Target, a response regulatory domain-containing protein: MRRCILAIDDSKAIRFLLHTVLGKDYQVVTAPDACSAMFWLAKKNLPDLIIAEPQLPDVQDWELITEFSSSAIYRDIPLIVLSSLDKDATAAKCLKYGIADYYMKPFNPLELSETVQKLLSRVASKLNENEVN

Starting nanobody (VHH): QVQLVESGGGVVQPGRSLRLSCAASGFTFSSYDMGWYRQAPGKQRELVAYILYKGRSTRYADSVKGRFTISRDNSKNTMYLQMNSLKPEDTAVYYCARIDFLLGGKIYWGQGTQVTVSS

In silico complex, binder last:
Amino acid sequence: MRRCILAIDDSKAIRFLLHTVLGKDYQVVTAPDACSAMFWLAKKNLPDLIIAEPQLPDVQDWELITEFSSSAIYRDIPLIVLSSLDKDATAAKCLKYGIADYYMKPFNPLELSETVQKLLSRVASKLNENEVN
Amino acid sequence: QVQLVESGGGVVQPGRSLRLSCAASGFTFSSYDMGWYRQAPGKQRELVAYILYKGRSTRYADSVKGRFTISRDNSKNTMYLQMNSLKPEDTAVYYCARIDFLLGGKIYWGQGTQVTVSS
Repeated sequence: MRRCILAIDDSKAIRFLLHTVLGKDYQVVTAPDACSAMFWLAKKNLPDLIIAEPQLPDVQDWELITEFSSSAIYRDIPLIVLSSLDKDATAAKCLKYGIADYYMKPFNPLELSETVQKLLSRVASKLNENEVN
Repeated sequence: QVQLVESGGGVVQPGRSLRLSCAASGFTFSSYDMGWYRQAPGKQRELVAYILYKGRSTRYADSVKGRFTISRDNSKNTMYLQMNSLKPEDTAVYYCARIDFLLGGKIYWGQGTQVTVSS
């Protein structure tokens, strides 16, 4: 089973780019807004990694990001923020919400792919560490 | 204790409309996303419509898009499903659901209301 990535972005061009770049190695599911993403999750789907634009048309501020960070199910899923804000604003928000992996737009797709691979390798290591004696 | 009570189900002819209501109690209704699920005989329960807790955005299963409308009135602790142009394949028990992504992704169900669409 291929690893699954949920990519949330209101830009059609960004969703197409992420599907094209990451779809070679992963199952990529795209959502254009927060409600569509939550609908997909509510159908009992569970991604291995989330890429999210925090500035979405149907939520205020970074509400979707804080929901993922606070959720008992979703807080352990690797999250990459892909931000339309400038560097200082993005860094301040990411620091506030404890987000280590973020990019400003425009971004380098190869660097994003490398981060995805690194984070998914880290998830595999956590699963091995959680095995009971 | 979370309580969700559905009402408004019934037997109707194809092409007609029904409006379902879900009265919520035992929690801060305005803080939670809500949904309508349905279960036809012999089938798994499926998500039909979803609404964000602030009521600004909705999403629908493809099978009901354009015919069903989910809404909520946070001042009355009530969620609604307006079902237009009903078809025999819409026959199911309809469940109100609170979807709690912040507290472990648990889904709290109502007892359901029967909708039957037949000639």

The site centred on the target helix carrying Cys35, Met38, Phe39 and Ala42, flanked by the Asp58 loop and the stretch from Glu63 to Tyr74. The binder covered that helix with framework Leu47, CDR2 Tyr50 and Arg59, and CDR3 Phe101, while its Leu52 and Ser57 reached the Asp58 loop. Numbering is sequential along each chain and follows no antibody scheme. All structures and outcomes here were computed rather than measured, so read each binding effect as a prediction.

## Variant 1: R59P

R59P was predicted to rank far below the running best, at this point the starting design. Binder Arg59 had rested against target Ser36 and Phe39, whereas the variant could not be placed reliably. Proline removes both the long side chain and a backbone NH, so it may have cost packing and distorted this end of CDR2.

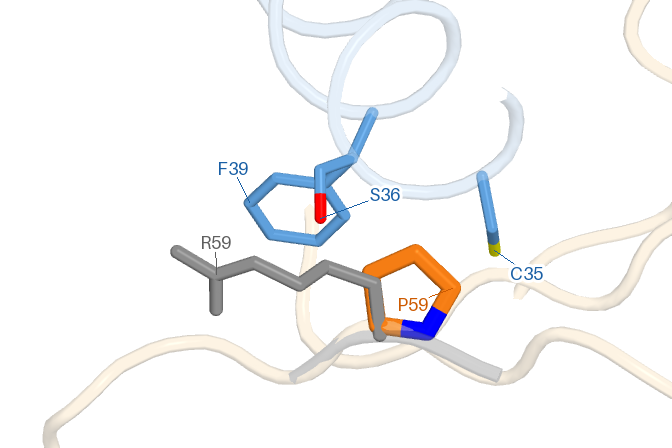
R59P laid onto the earlier pose, with the old side chain gray, the new one orange, and target Cys35, Ser36 and Phe39 blue. In every panel, a dashed line is a polar contact in that particular model; the text follows the consensus of the predictions, so the two can differ.

## Variant 2: Y50H and I99L

With Y50H and I99L, the modelled interaction was much weaker than the running best's. Binder Tyr50 had covered target Cys35, Met38, Phe39 and Ala42, while CDR3 Ile99 only grazed Ala42. No dependable pose emerged. A smaller, more polar ring probably suited that hydrophobic patch poorly, although the two edits were not separated.

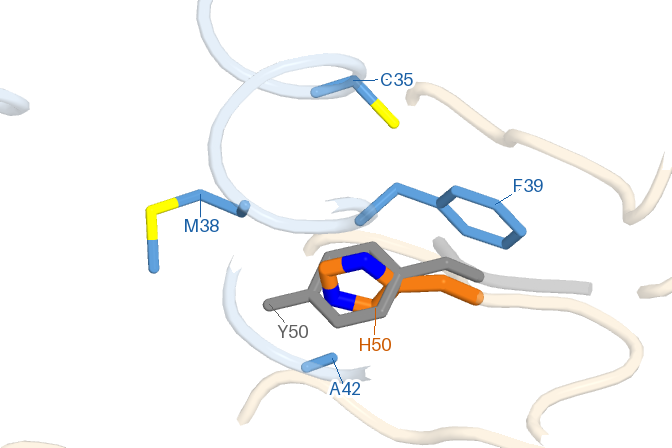
Y50H beside target Cys35, Met38, Phe39 and Ala42.

## Variant 3: T58V

Following T58V, the binder was expected to hold the target about as tightly as the running best, and the edit was not kept. Threonine and valine at this CDR2 position both just brushed target Cys35. They are similar in shape, so the threonine hydroxyl apparently contributed little.

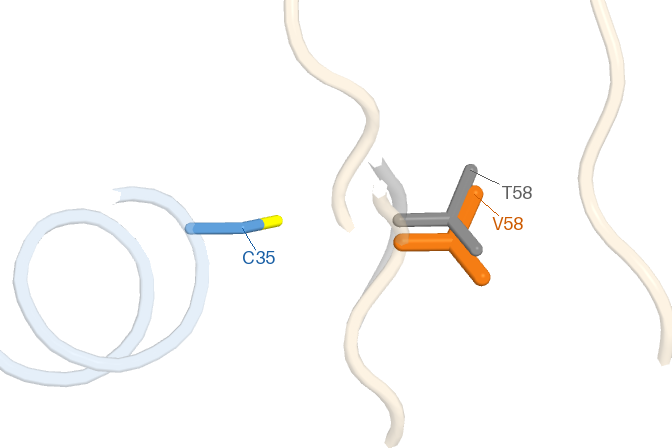
T58V near target Cys35.

## Variant 4: Y50W

The prediction placed Y50W far below the running best. The packing of binder Tyr50 across the target helix gave way to an uncertain pose. Tryptophan is also aromatic, but its larger ring system may not have fitted. Together with the histidine variant, this suggested a position sensitive to side-chain size and shape.

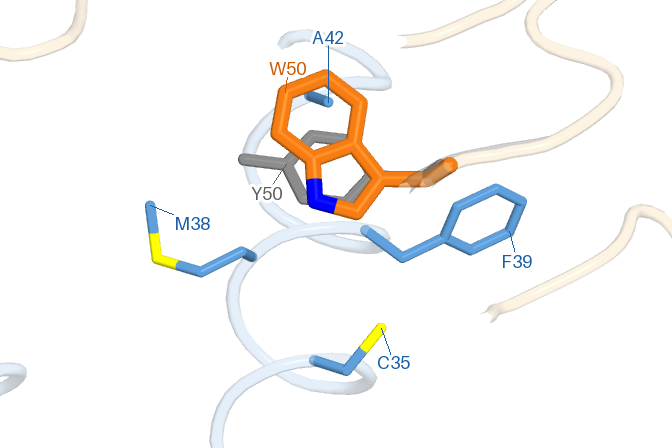
Y50W against target Cys35, Met38, Phe39 and Ala42.

## Variant 5: L52H and I99F

The variant carrying L52H and I99F lost a great deal of predicted strength against the running best. Binder Leu52 had lain against target Cys35 and Asp58, and no trustworthy arrangement was found after the edits. Added polarity at 52 or extra bulk at 99, near target Ala42, could each have been responsible.

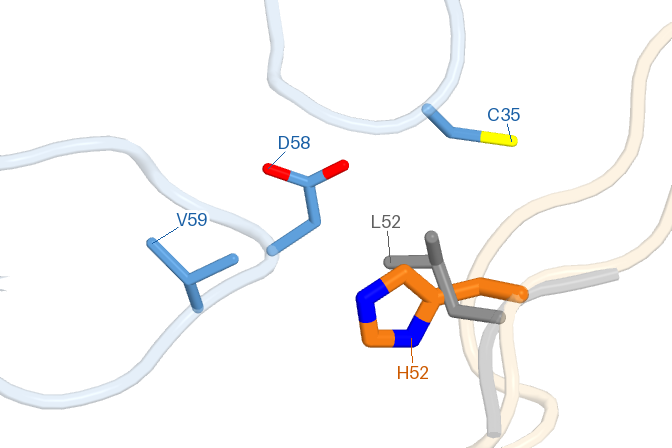
L52H beside target Cys35, Asp58 and Val59.

## Variant 6: S57H, L102E and G104Q

After S57H, L102E and G104Q, binding was predicted to be far weaker than for the running best. Binder Ser57 had hydrogen-bonded to target Asp58. In CDR3, Leu102 had touched target Ser70, and Gly104 had skimmed Ala72 and Ile73. Without a reliable new pose, the cause stayed open. Losing the serine's bond or bringing a negative charge near target Glu67 were both plausible costs.

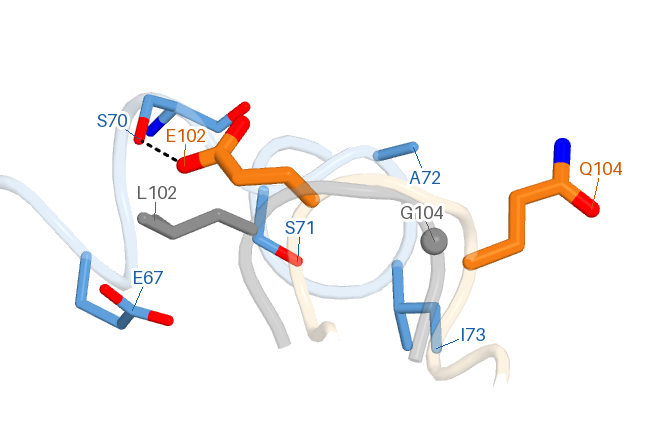
L102E and G104Q with target Glu67, Ser70, Ser71, Ala72 and Ile73.

## Variant 7: Y53F and R59Y

Y53F with R59Y fell far below the running best in the computed ranking. Binder Tyr53 in CDR2 had made only glancing contact with target Glu63 and Glu67, while Arg59 lay on Ser36 and Phe39. The variant's placement was uncertain. A large, rigid ring at 59 may have fitted badly, but the missing hydroxyl at 53 could also have mattered.

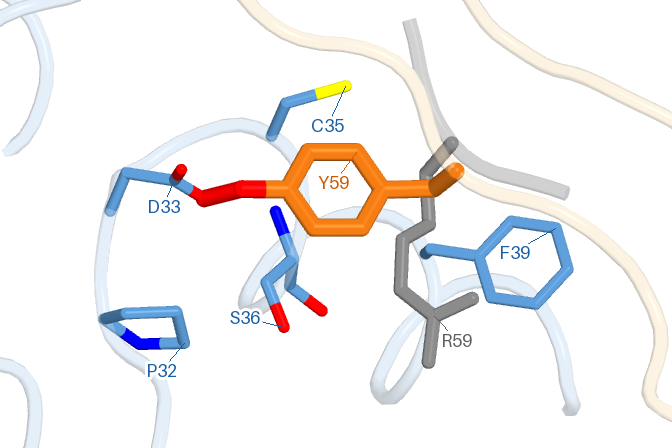
R59Y near target Asp33, Cys35, Ser36 and Phe39.

## Variant 8: L52H and K54G

The modelled interaction weakened sharply against the running best with L52H and K54G. The edits replaced the leucine facing target Cys35 and removed CDR2 Lys54's salt bridge to target Glu63, leaving no credible pose. Histidine at 52 had now appeared in two poor variants, which cast suspicion on it, though glycine could also have loosened the loop.

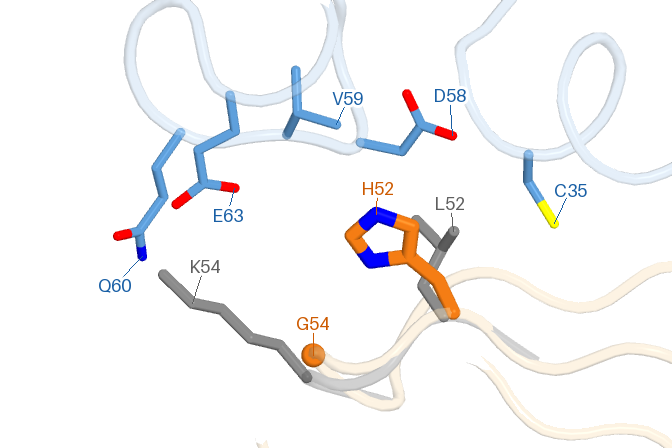
L52H and K54G with target Cys35, Asp58, Val59, Gln60 and Glu63.

## Variant 9: T58S

Following T58S, the binder was predicted to bind more tightly, and it became the running best. Ser58 still only brushed target Cys35, but neighbouring binder Arg59 gained a salt bridge to target Asp33 and packing against Cys35. Since valine had changed little, removing the side-chain branch at 58 may have let this segment settle more favorably.

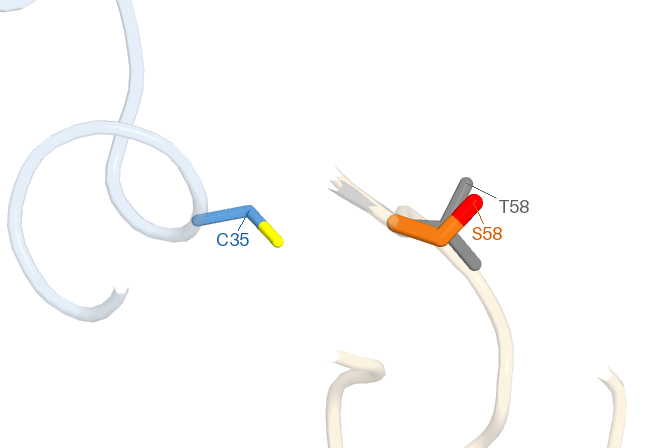
T58S near target Cys35.

## Variant 10: L52F and F101L

L52F with F101L was predicted to rank about level with the running best and was not carried forward. Binder Phe52 kept the contacts with target Cys35 and Asp58 and added Ala34 and Val59. Binder Leu101 retained packing on target Met38, Leu41 and Tyr74 and, along with Ile99, reached Ala42, but it lacked Phe101's backbone hydrogen bond to Ser71. Binder Ser57 and Leu102 also lost packing on target Asp58 and Ser70, respectively, so gains and losses seemed to cancel.

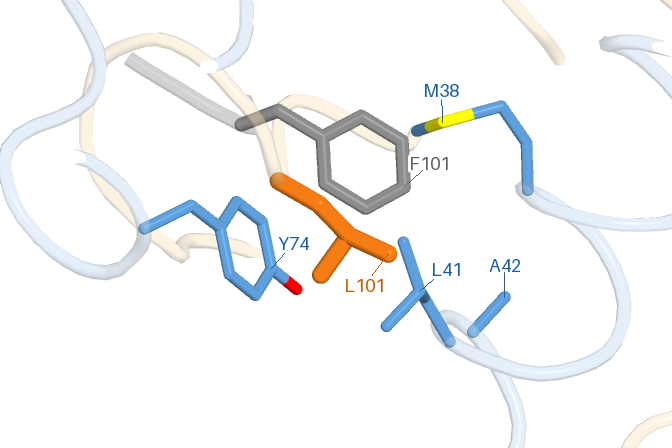
F101L among target Met38, Leu41, Ala42 and Tyr74.

## Variant 11: L52I and R59Q

The L52I and R59Q variant roughly matched the predicted strength of the running best, which stayed unchanged. Binder Ile52 touched the same target residues as leucine had. Binder Gln59 kept the hydrogen bond to target Ser36 and the packing on Phe39 but gave up the Asp33 salt bridge, suggesting that a positive charge here was dispensable.

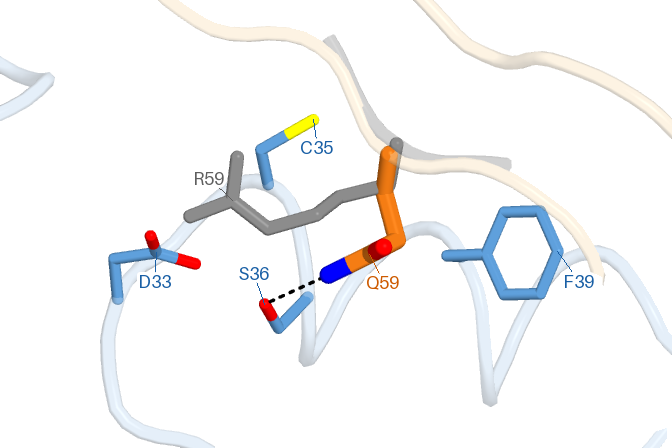
R59Q beside target Asp33, Cys35, Ser36 and Phe39.

## Variant 12: K54N and R59H

After K54N and R59H, the binder was expected to bind far more tightly, and both edits joined T58S in the running best. Binder Lys54 had by then no stable target contact, whereas Asn54 hydrogen-bonded to the backbone of target Asp58. Binder His59 kept the bond to target Ser36 and packed against Ser36 and Phe39. The Asp33 salt bridge disappeared, as did a backbone hydrogen bond between binder Leu102 and target Ala72. The new Asn54 bond was a plausible contributor, but neither edit was tried alone.

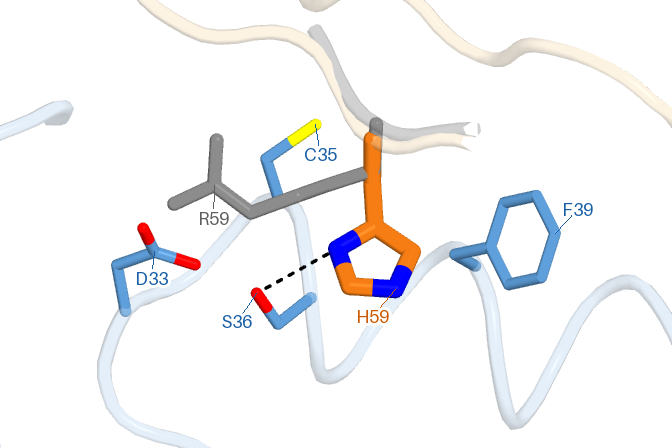
R59H beside target Asp33, Cys35, Ser36 and Phe39.

## Variant 13: F101I

The computed ranking put F101I about level with the running best, so it was not kept. Binder Ile101 still covered target Met38, Leu41 and Ala42, but lost Tyr74 and the backbone bond to Ser71. Binder Leu102 appeared to compensate, bonding to Ser71 through its own backbone and packing against target Met38 and Phe68.

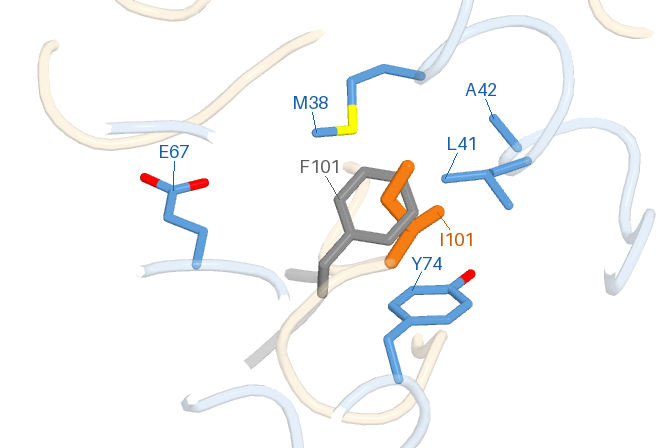
F101I with target Met38, Leu41, Ala42, Glu67 and Tyr74.

## Variant 14: N54E

N54E left the modelled interaction much weaker than the running best's. Binder Asn54 had bonded to the backbone of target Asp58, and the variant had no convincing pose. A charged glutamate side chain cannot donate a hydrogen bond, and it was probably repelled by target Asp58 and Glu63.

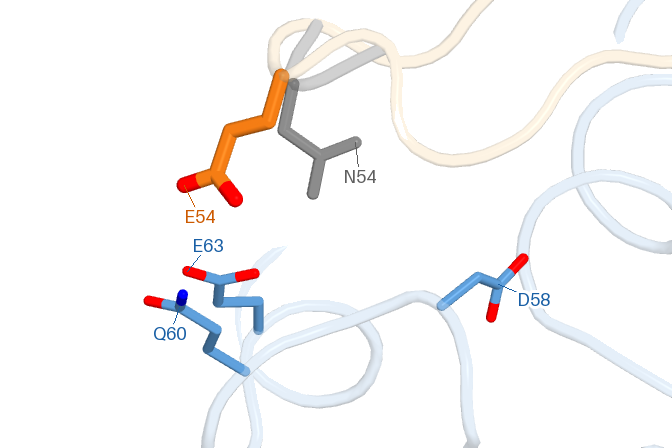
N54E near target Asp58, Gln60 and Glu63.

## Variant 15: F101I, L102F and G105N

Following F101I, L102F and G105N, predicted binding was tighter than for the running best, and all three edits were kept. Binder Ile101 covered target Met38, Leu41, Ala42 and Tyr74. Where Leu102 had touched only target Ser70, Phe102 nestled among Met38, Leu64, Glu67, Phe68, Ser71 and Tyr74 and took over the backbone bond to Ser71. Binder Asn105 added a backbone hydrogen bond to target Lys44, and binder Arg56 came to rest against Asp58. F101I alone had been neutral, so the gain probably needed one or both of the other edits, with the broad packing of Phe102 a likely contributor.

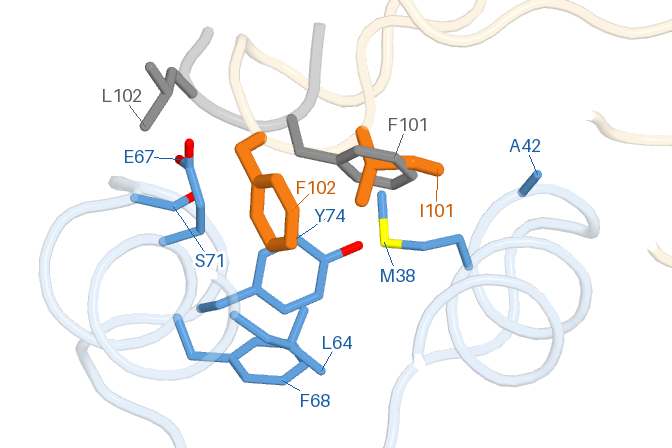
F101I and L102F among target Met38, Ala42, Leu64, Glu67, Phe68, Ser71 and Tyr74.

## The resulting design

The overall best carried K54N, T58S, R59H, F101I, L102F and G105N. It was predicted to rank far above the start, with a confidently modelled interface.

Its sequence: QVQLVESGGGVVQPGRSLRLSCAASGFTFSSYDMGWYRQAPGKQRELVAYILYNGRSSHYADSVKGRFTISRDNSKNTMYLQMNSLKPEDTAVYYCARIDIFLGNKIYWGQGTQVTVSS

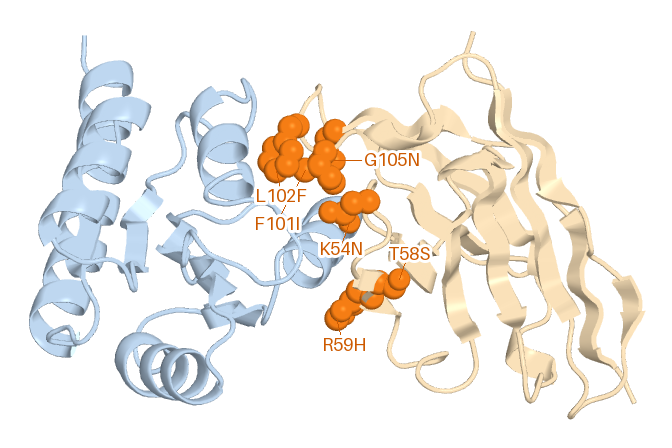
The whole final complex, with the target pale blue, the binder pale orange and the side chains that differ from the start as orange spheres.

The predictions favored hydrophobic cover over the target helix from Cys35 to Ala42. On the binder, that meant Leu47 and Tyr50, a nonpolar residue at 52, and another at 101, with leucine, isoleucine and phenylalanine all tolerated at the latter two. In the best combination, an aromatic ring at binder 102 extended this cover toward target Leu64 and Phe68.

Around that core, the predictions favored compact hydrogen-bonding side chains: binder Asn54 and Ser57 facing target Asp58, and binder His59 facing Ser36 and Phe39, with a small, unbranched Ser58 beside it. They argued most directly against tryptophan at binder 50, glutamate at 54 and proline at 59. Histidine at 50, 52 or 57, tyrosine at 59 and glutamate at 102 also looked worth avoiding, although each was tried only alongside other edits.